# Substitutions in a minibinder against an RNase H type-1 domain-containing protein

The target is an RNase H type-1 domain-containing protein from the Terrabacteria group.

Target sequence: MSRAGKHLVLMVDGASRGNPGPSAIGVVVKDAQGQVVKEINEYIGKGTNNVAEYRALIRALEEAKALGARSIEVRSDSELLVSQLQGNYKVKSPDLGPLYLDVVRLLRDFDRHAVVKIPRGENAAADALANRAIDLAVPGSSHEFSAILEKEDKLYVARVPAFGVKGYGATRSEALEMARDEIIKRIRELRGQGKAVPQEERIRVRIAGDEVQ

Starting binder: MSEKNRRLYPQIEVLRIQYFAAKREYRANPNGSEELRRRLERAMRVAKAAMIELVAQLDPTPEARRNRRRTTVRV

Structure prediction before any mutation:
């Protein structure tokens, strides 16, 4: 019998449809052998991606305590969340400060903990749980992604960095339409493969009217 | 415009027309057979792939960088 007690691995993801927008959390709890012991998802209302990421972690830590874990490893694909918890970035946001403090308090209750950044492709199950919660709570909500439009002589090109896809057209509208088609296909493929849908990690101001020419 | 670009743009234009023609037919047949809808999806995919190959061959133009804009795509 180990003095370390029960060990759990916590895969966490926050999702939103817009930033801010309809938001949810996804959590996958694994034992030391990599077996899934619990899955959690919950719609949390309108909010930002970063708030959802922190709230997913809080819910995961609460569940790990309820399951009797003494040692945990948190796995997140959020650069900001992991960097803030590792002490590399300061938490200055009024929305995130209280959540950060809650996480710190919860982590103290474990004998051992680690917070690890993972590639987004390795967090597909948590992403799917969060997105399913949004789909059930707000049917017809949409994903939003940044695009860069450029004109090259007679051809418009729309690039979408989150997916590495492009659209082409004789007008801005056509290029964006083709890019949208590619995003839809990529989302369907990723979900069919059990893989996470890309999320944008930074807050941006969007001007939707530019899409109508 | 370079001579290469002058040769390539008409070919790109044909593929663009093919892509959006297949898309219009796809949208016009939301209850179409699985075979029809898959055929139209393939036609769009093939046209897009060929356009990528031709666009990669274009000589750069000076105006391209001056016309960059950011926007949002909703899906």
């Amino acid at each position: 019998m180990s003095r370390a007690g029960k060990h759990l691995v916590l895969m966490v993801d926050g999702a939103s449809r817009g930033n801010p927008g309809p938001s949810a959390i996804g959590v996958v709890v694994k034992d030391a052998q990599g077996q899934v012991v619990k899955e959690i998802n919950e719609y949390i209302g309108k909010g930002t991606n970063n708030v959802a990421e922190y709230r997913a972690l809080i819910r995961a830590l609460e569940e790990a305590k309820a399951l009797g874990a003494r040692s945990i490893e948190v796995r997140s694909d959020s650069e900001l969340l992991v960097s803030q918890l590792q002490g590399n970035y300061k938490v200055k946001s009024p929305d995130l400060g209280p959540l950060y403090l809650d996480v710190v308090r919860l982590l103290r209750d474990f004998d051992r903990h680690a917070v690890v950044k993972i590639p987004r492709g390795e967090n597909a199950a948590a992403d799917a749980l969060a997105n399913r919660a949004i789909d059930l709570a707000v049917p017809g909500s949409s994903h939003e992604f940044s695009a860069i439009l450029e004109k090259e002589d007679k051809l418009y090109v729309a690039r979408v960095p989150a997916f590495g896809v492009k659209g082409y057209g004789a007008t801005r509208s056509e290029a964006l339409e083709m890019a949208r088609d590619e995003i839809i296909k990529r989302i369907r493929e990723l979900r069919g493969q059990g893989k996470a849908v890309p999320q944008e990690e930074r807050i941006r101001v969007r001007i939707a009217g530019d899409e109508v020419q | 415009m370079s001579e290469k670009n002058r040769r390539l743009y008409p070919q790109i234009e044909v593929l663009r027309i093919q892509y959006f023609a297949a898309k219009r037919e796809y949208r016009a047949n939301p209850n179409g057979s699985e075979e029809l809808r898959r055929r139209l999806e393939r036609a769009m995919r093939v046209a897009k792939a060929a356009m990528i190959e031709l666009v990669a061959q274009l000589d750069p133009t000076p105006e391209a960088r001056r016309n960059r804009r950011r926007t949002t795509v909703r899906v």

Every structure and every effect on binding described here is computed, and none is measured.

## The binder's strand and first helix

Q: Is the R74->K mutant worth pursuing for binding?

A: Not for binding, which is predicted to be unchanged. On the binder's strand, lysine keeps arginine's salt bridge with target E144 and the backbone hydrogen bond to target R180, so either positive residue seems to serve. The template, meaning the best design so far, remains the starting binder.

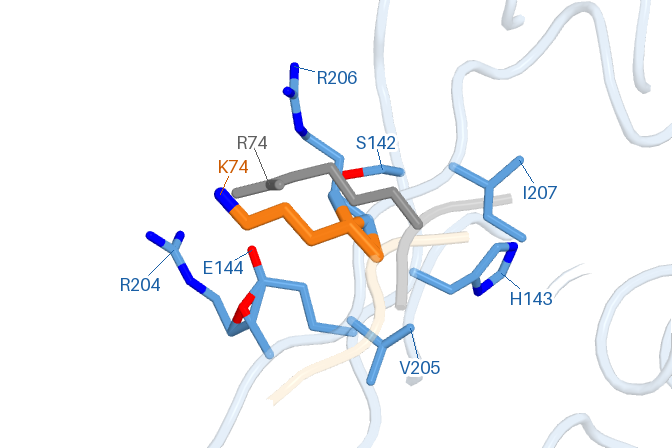
R74->K near target E144 and R206, with the old side chain gray, the new one orange and target residues blue. The close-ups each come from a single predicted structure, whose polar contacts are dashed; the text follows the consensus of the predictions, so the two can differ.

Q: Is R69->K a gain-of-affinity substitution?

A: No, predicted affinity is about the same. This strand position pairs with target L149 through a backbone hydrogen bond, which lysine preserves. Arginine's like-charge approach to target R172 disappears without evident benefit.

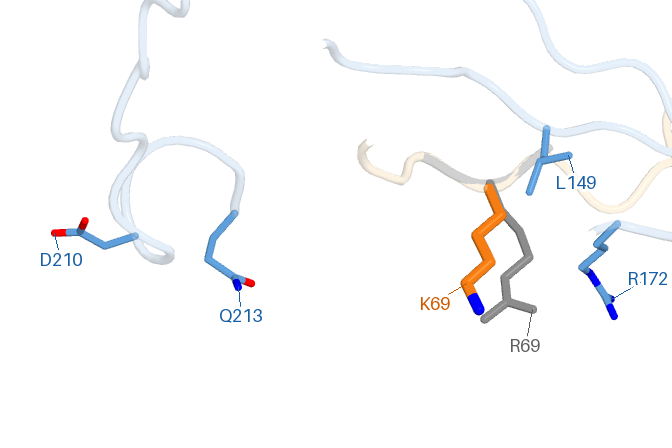
R69->K beside target L149 and R172.

Q: Does K23->Y hurt or help binding?

A: Neither, in the model. In the binder's first helix, K23 forms salt bridges with target E177 and D181. Tyrosine only rests against E177, and binder Y19 loses its hydrogen bond to D181. The contacts do not explain why these losses are tolerated.

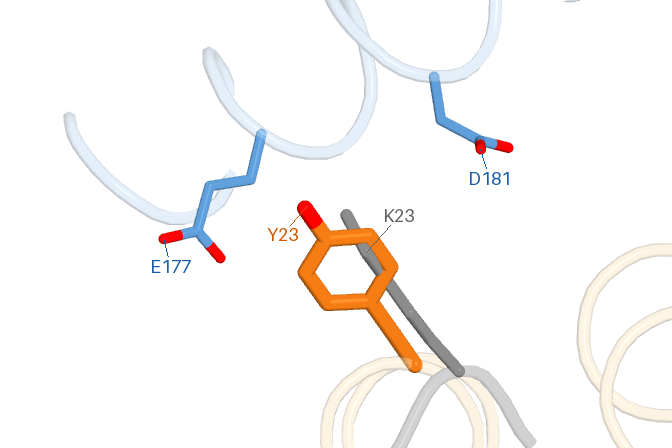
K23->Y with target E177 and D181.

Q: Does K23->R reduce binding?

A: No, it increases predicted binding, and R23 joins the template. Arginine keeps both salt bridges and lies against target E177 as well as D181, although binder R27 loses its own bridge to E177. The broad guanidinium group may span the two acids better than lysine's single amine.

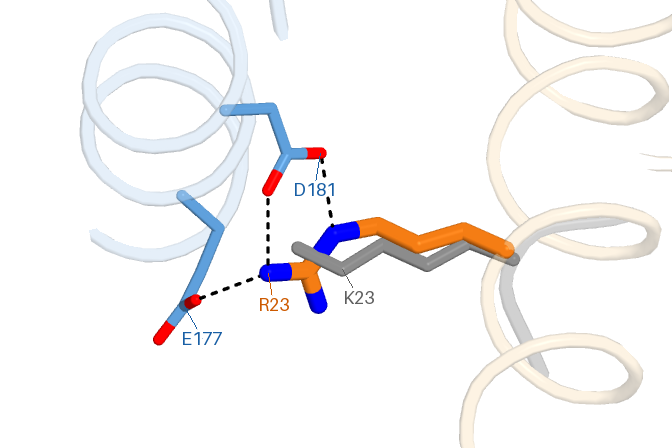
K23->R with target E177 and D181, the old binder overlaid on the new pose.

## The first helix and the approach to the strand

Q: What is the verdict on Y9->H: tighter, looser or the same?

A: The same, as predicted. Y9, in the binder's first helix, hydrogen-bonds to the backbone of target E152 and touches target D153 and K154. Histidine keeps only the D153 contact and adds a hydrogen bond there, which may compensate. The template retains Y9.

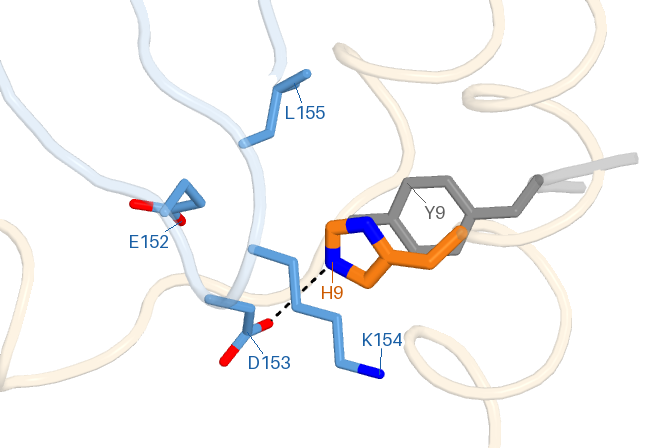
Y9->H beside target E152, D153 and K154.

Q: Before N67->D goes on the order sheet, does it hurt binding?

A: No, it is predicted to be essentially neutral. Binder N67, in a short helix before the strand, only grazes target L149, E150 and K151. Aspartate gains a backbone hydrogen bond with K151, apparently too little to matter, and is not carried forward.

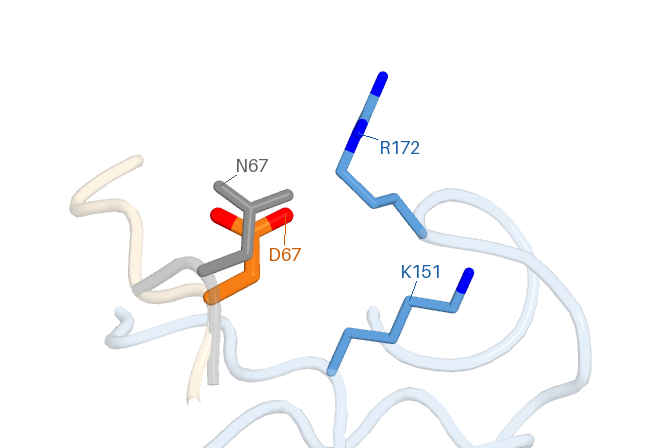
N67->D near target K151 and R172.

Q: Is the Y19->R mutant worth pursuing?

A: No, it is predicted to bind far worse. In the binder's first helix, Y19 lies against target M178 and hydrogen-bonds to target D181. The mutant cannot be placed reliably, so its contacts are unknown. A ring that covers methionine while offering a hydroxyl to aspartate is plausibly hard to replace.

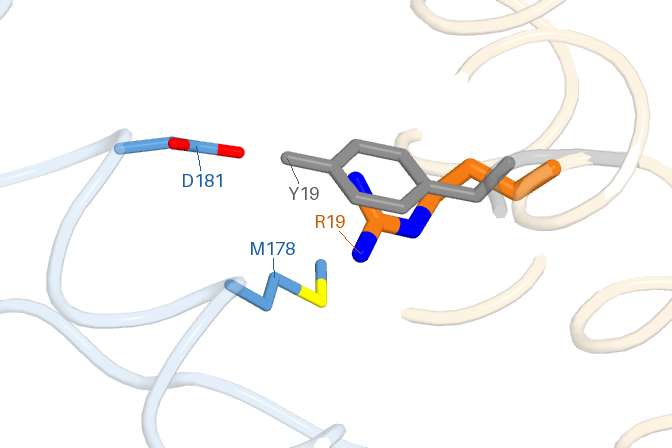
Y19->R with target M178 and D181.

Q: Is Y9->R a gain-of-affinity substitution?

A: No, it reduces predicted affinity. Arginine makes a salt bridge with target D153 but gives up tyrosine's contacts with target E152 and K154, and binder M1 also leaves K154. Histidine loses the same tyrosine contacts harmlessly, so the likelier problem is a flexible positive chain replacing a ring near K154.

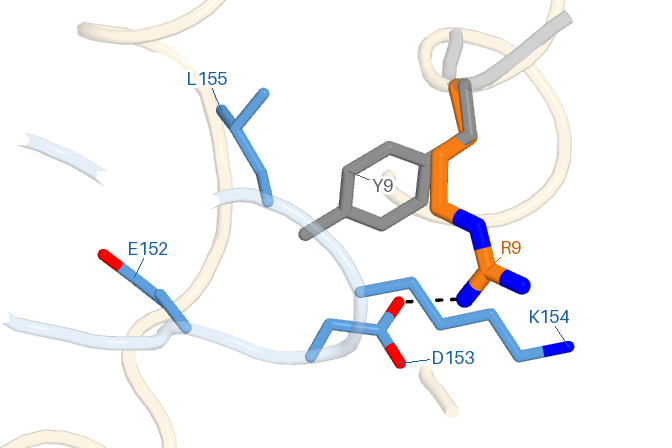
Y9->R beside target E152, D153 and K154.

## Along the target's strand and its adjoining loop

Q: Does T71->V hurt or help binding?

A: Neither, by prediction. On the binder's strand, valine keeps threonine's backbone pairing with target A147 and its contact with target L176, while adding packing against A147. The two side chains are similar in shape, suggesting the hydroxyl is dispensable. T71 stays.

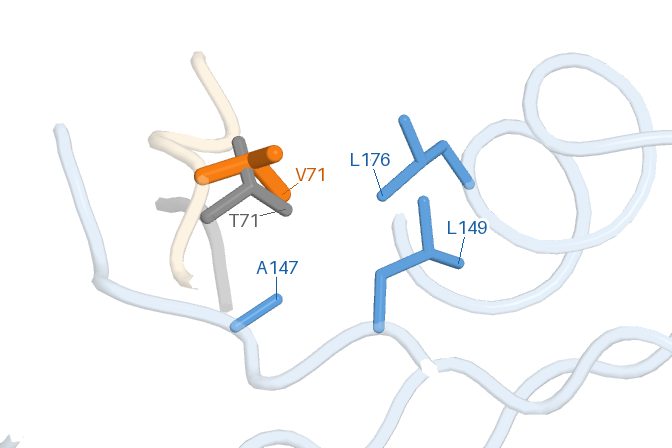
T71->V among target A147, L149 and L176.

Q: Does R68->M reduce binding?

A: No, modelled binding holds. In the loop before the binder's strand, R68 forms a salt bridge with target E150. Methionine loses the charge pair but touches both E150 and target I148, perhaps an even trade. The template is unchanged.

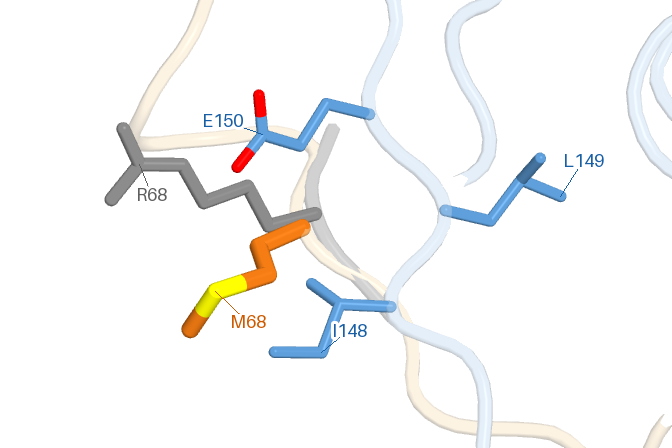
R68->M beside target I148, L149 and E150.

Q: Does Y9->K make binding tighter, looser or the same?

A: Looser, in the prediction. Like arginine, lysine forms a salt bridge with target D153 while losing tyrosine's contacts with target E152 and K154. This supports the inference that a ring suits binder position 9 better than a long positive chain.

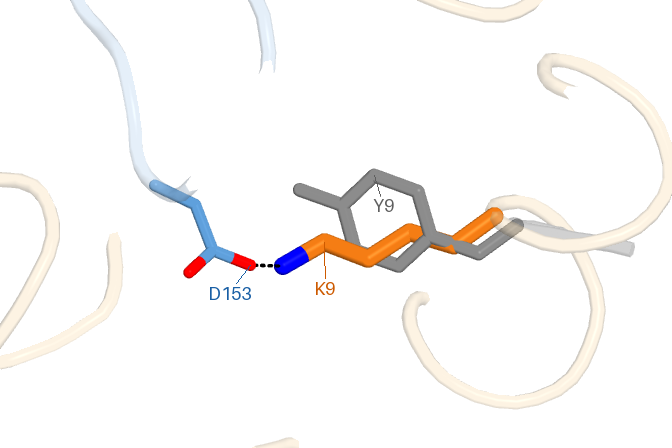
Y9->K with target D153, the old binder overlaid on the new pose.

Q: Before T71->Y is ordered, does it hurt binding?

A: Yes, predicted binding suffers. Tyrosine preserves the contacts with target A147 and L176, reaches target L149 and hydrogen-bonds to target R172. These gains do not explain the decline, though the tolerance of valine hints that a small, beta-branched residue fits this strand position better.

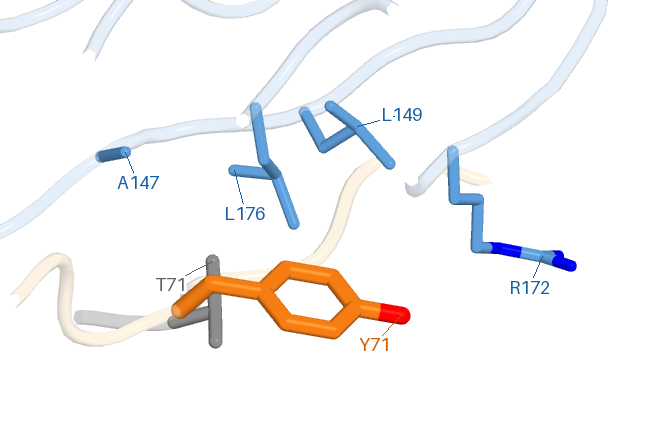
T71->Y among target A147, L149, R172 and L176.

Q: Is the V73->E mutant worth pursuing?

A: No, it is expected to bind worse. Binder V73 pairs with the backbone of target F145 and nestles against R180 and I183 on the target's helix. Glutamate holds no lasting contact, the binder shifts, and binder R68 loses its salt bridge to target E150. A charge is probably costly on this partly nonpolar surface.

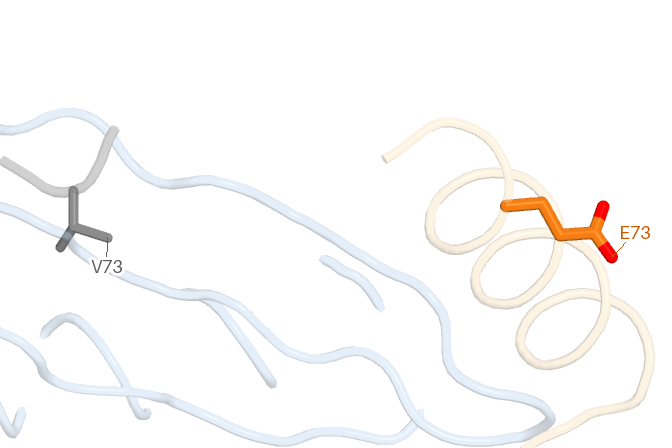
V73->E with the old binder overlaid on the new pose and no target residue close enough to draw.

Q: Is V73->W a gain-of-affinity substitution?

A: No, computed affinity falls. Tryptophan keeps valine's contacts and adds target L176 and A179. However, binder T71 loses L176, and binder R74 loses its backbone hydrogen bond to target R180. The large ring may crowd its neighbors, so the site appears to favor something both compact and nonpolar.

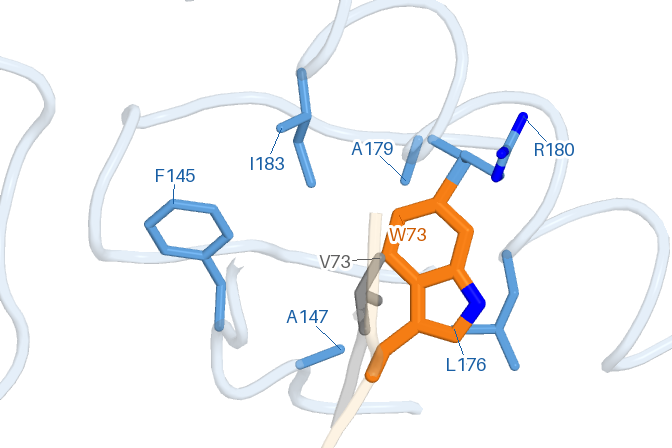
V73->W among target F145, L176, A179, R180 and I183.

## The binder's first and second helices

Q: Does R16->K hurt or help binding?

A: It hurts predicted binding greatly. From the binder's first helix, R16 lies over target G169 and A170 and forms a salt bridge with target E174. Lysine keeps the bridge but packs against E174 instead. Charge alone seems insufficient, and the fit of arginine's flat end over two small residues may be what counts.

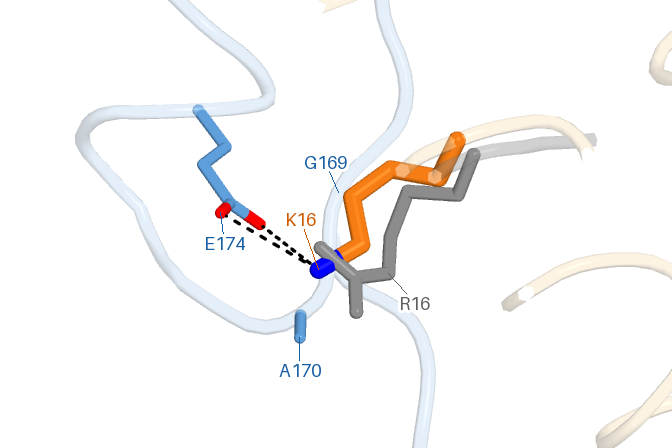
R16->K with target G169, A170 and E174.

Q: Does R45->D reduce binding?

A: No, it increases modelled binding, and D45 joins R23 in the template. In the binder's second helix, R45 has no stable partner on the target. Aspartate forms a salt bridge with target K185, which presumably outweighs its closeness to the negative target E182.

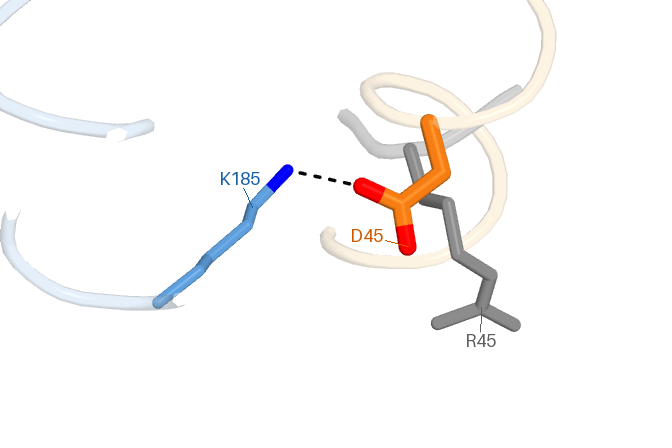
R45->D with target K185.

Q: What is the verdict on I52->D: tighter, looser or the same?

A: Tighter, by prediction, so D52 enters the template. Also in the second helix, I52 only brushes target Y168, whereas aspartate sits against it and makes a hydrogen bond. That polar contact probably supplies the gain, even though binder K48 loses its salt bridge with target E182.

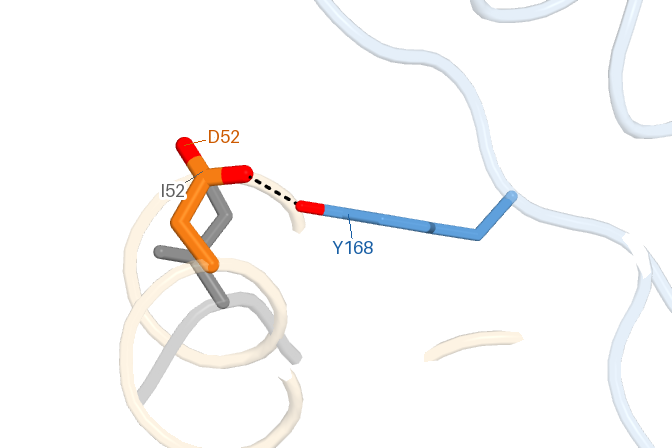
I52->D with target Y168.

## The whole interface

The best design combines K23->R, R45->D and I52->D. It is predicted to bind far better than the start, and its interface is modelled with confidence.

Final binder: MSEKNRRLYPQIEVLRIQYFAARREYRANPNGSEELRRRLERAMDVAKAAMDELVAQLDPTPEARRNRRRTTVRV

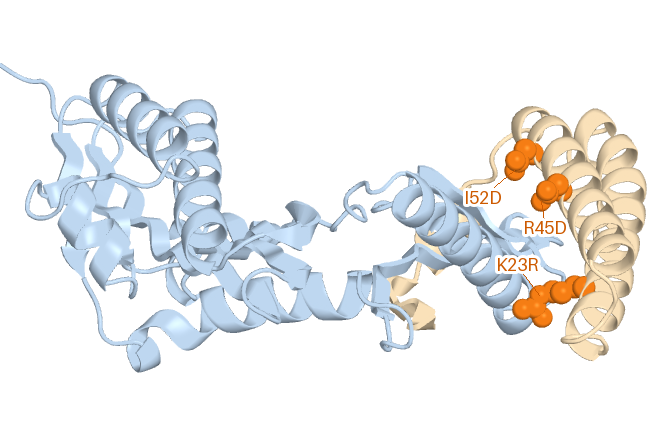
The final complex, with the target pale blue, the binder pale orange and the side chains from K23->R, R45->D and I52->D as orange spheres.

The predictions favor a binder that pairs a strand with the target's strand and sets two helices against the neighboring surface. In the first helix, they favor R16 over target G169 and A170, Y19 against target M178 and D181, R23 across target E177 and D181, and a ring at position 9. In the second, they favor aspartates at 45 and 52, facing target K185 and Y168.

Along the binder's strand, they favor threonine or valine at 71 and valine at 73, while positions 67, 68, 69 and 74 tolerate the substitutions tried. They argue against bulky rings at 71 or 73, glutamate at 73, long positive chains at 9 and, most strongly, lysine at 16 or arginine at 19.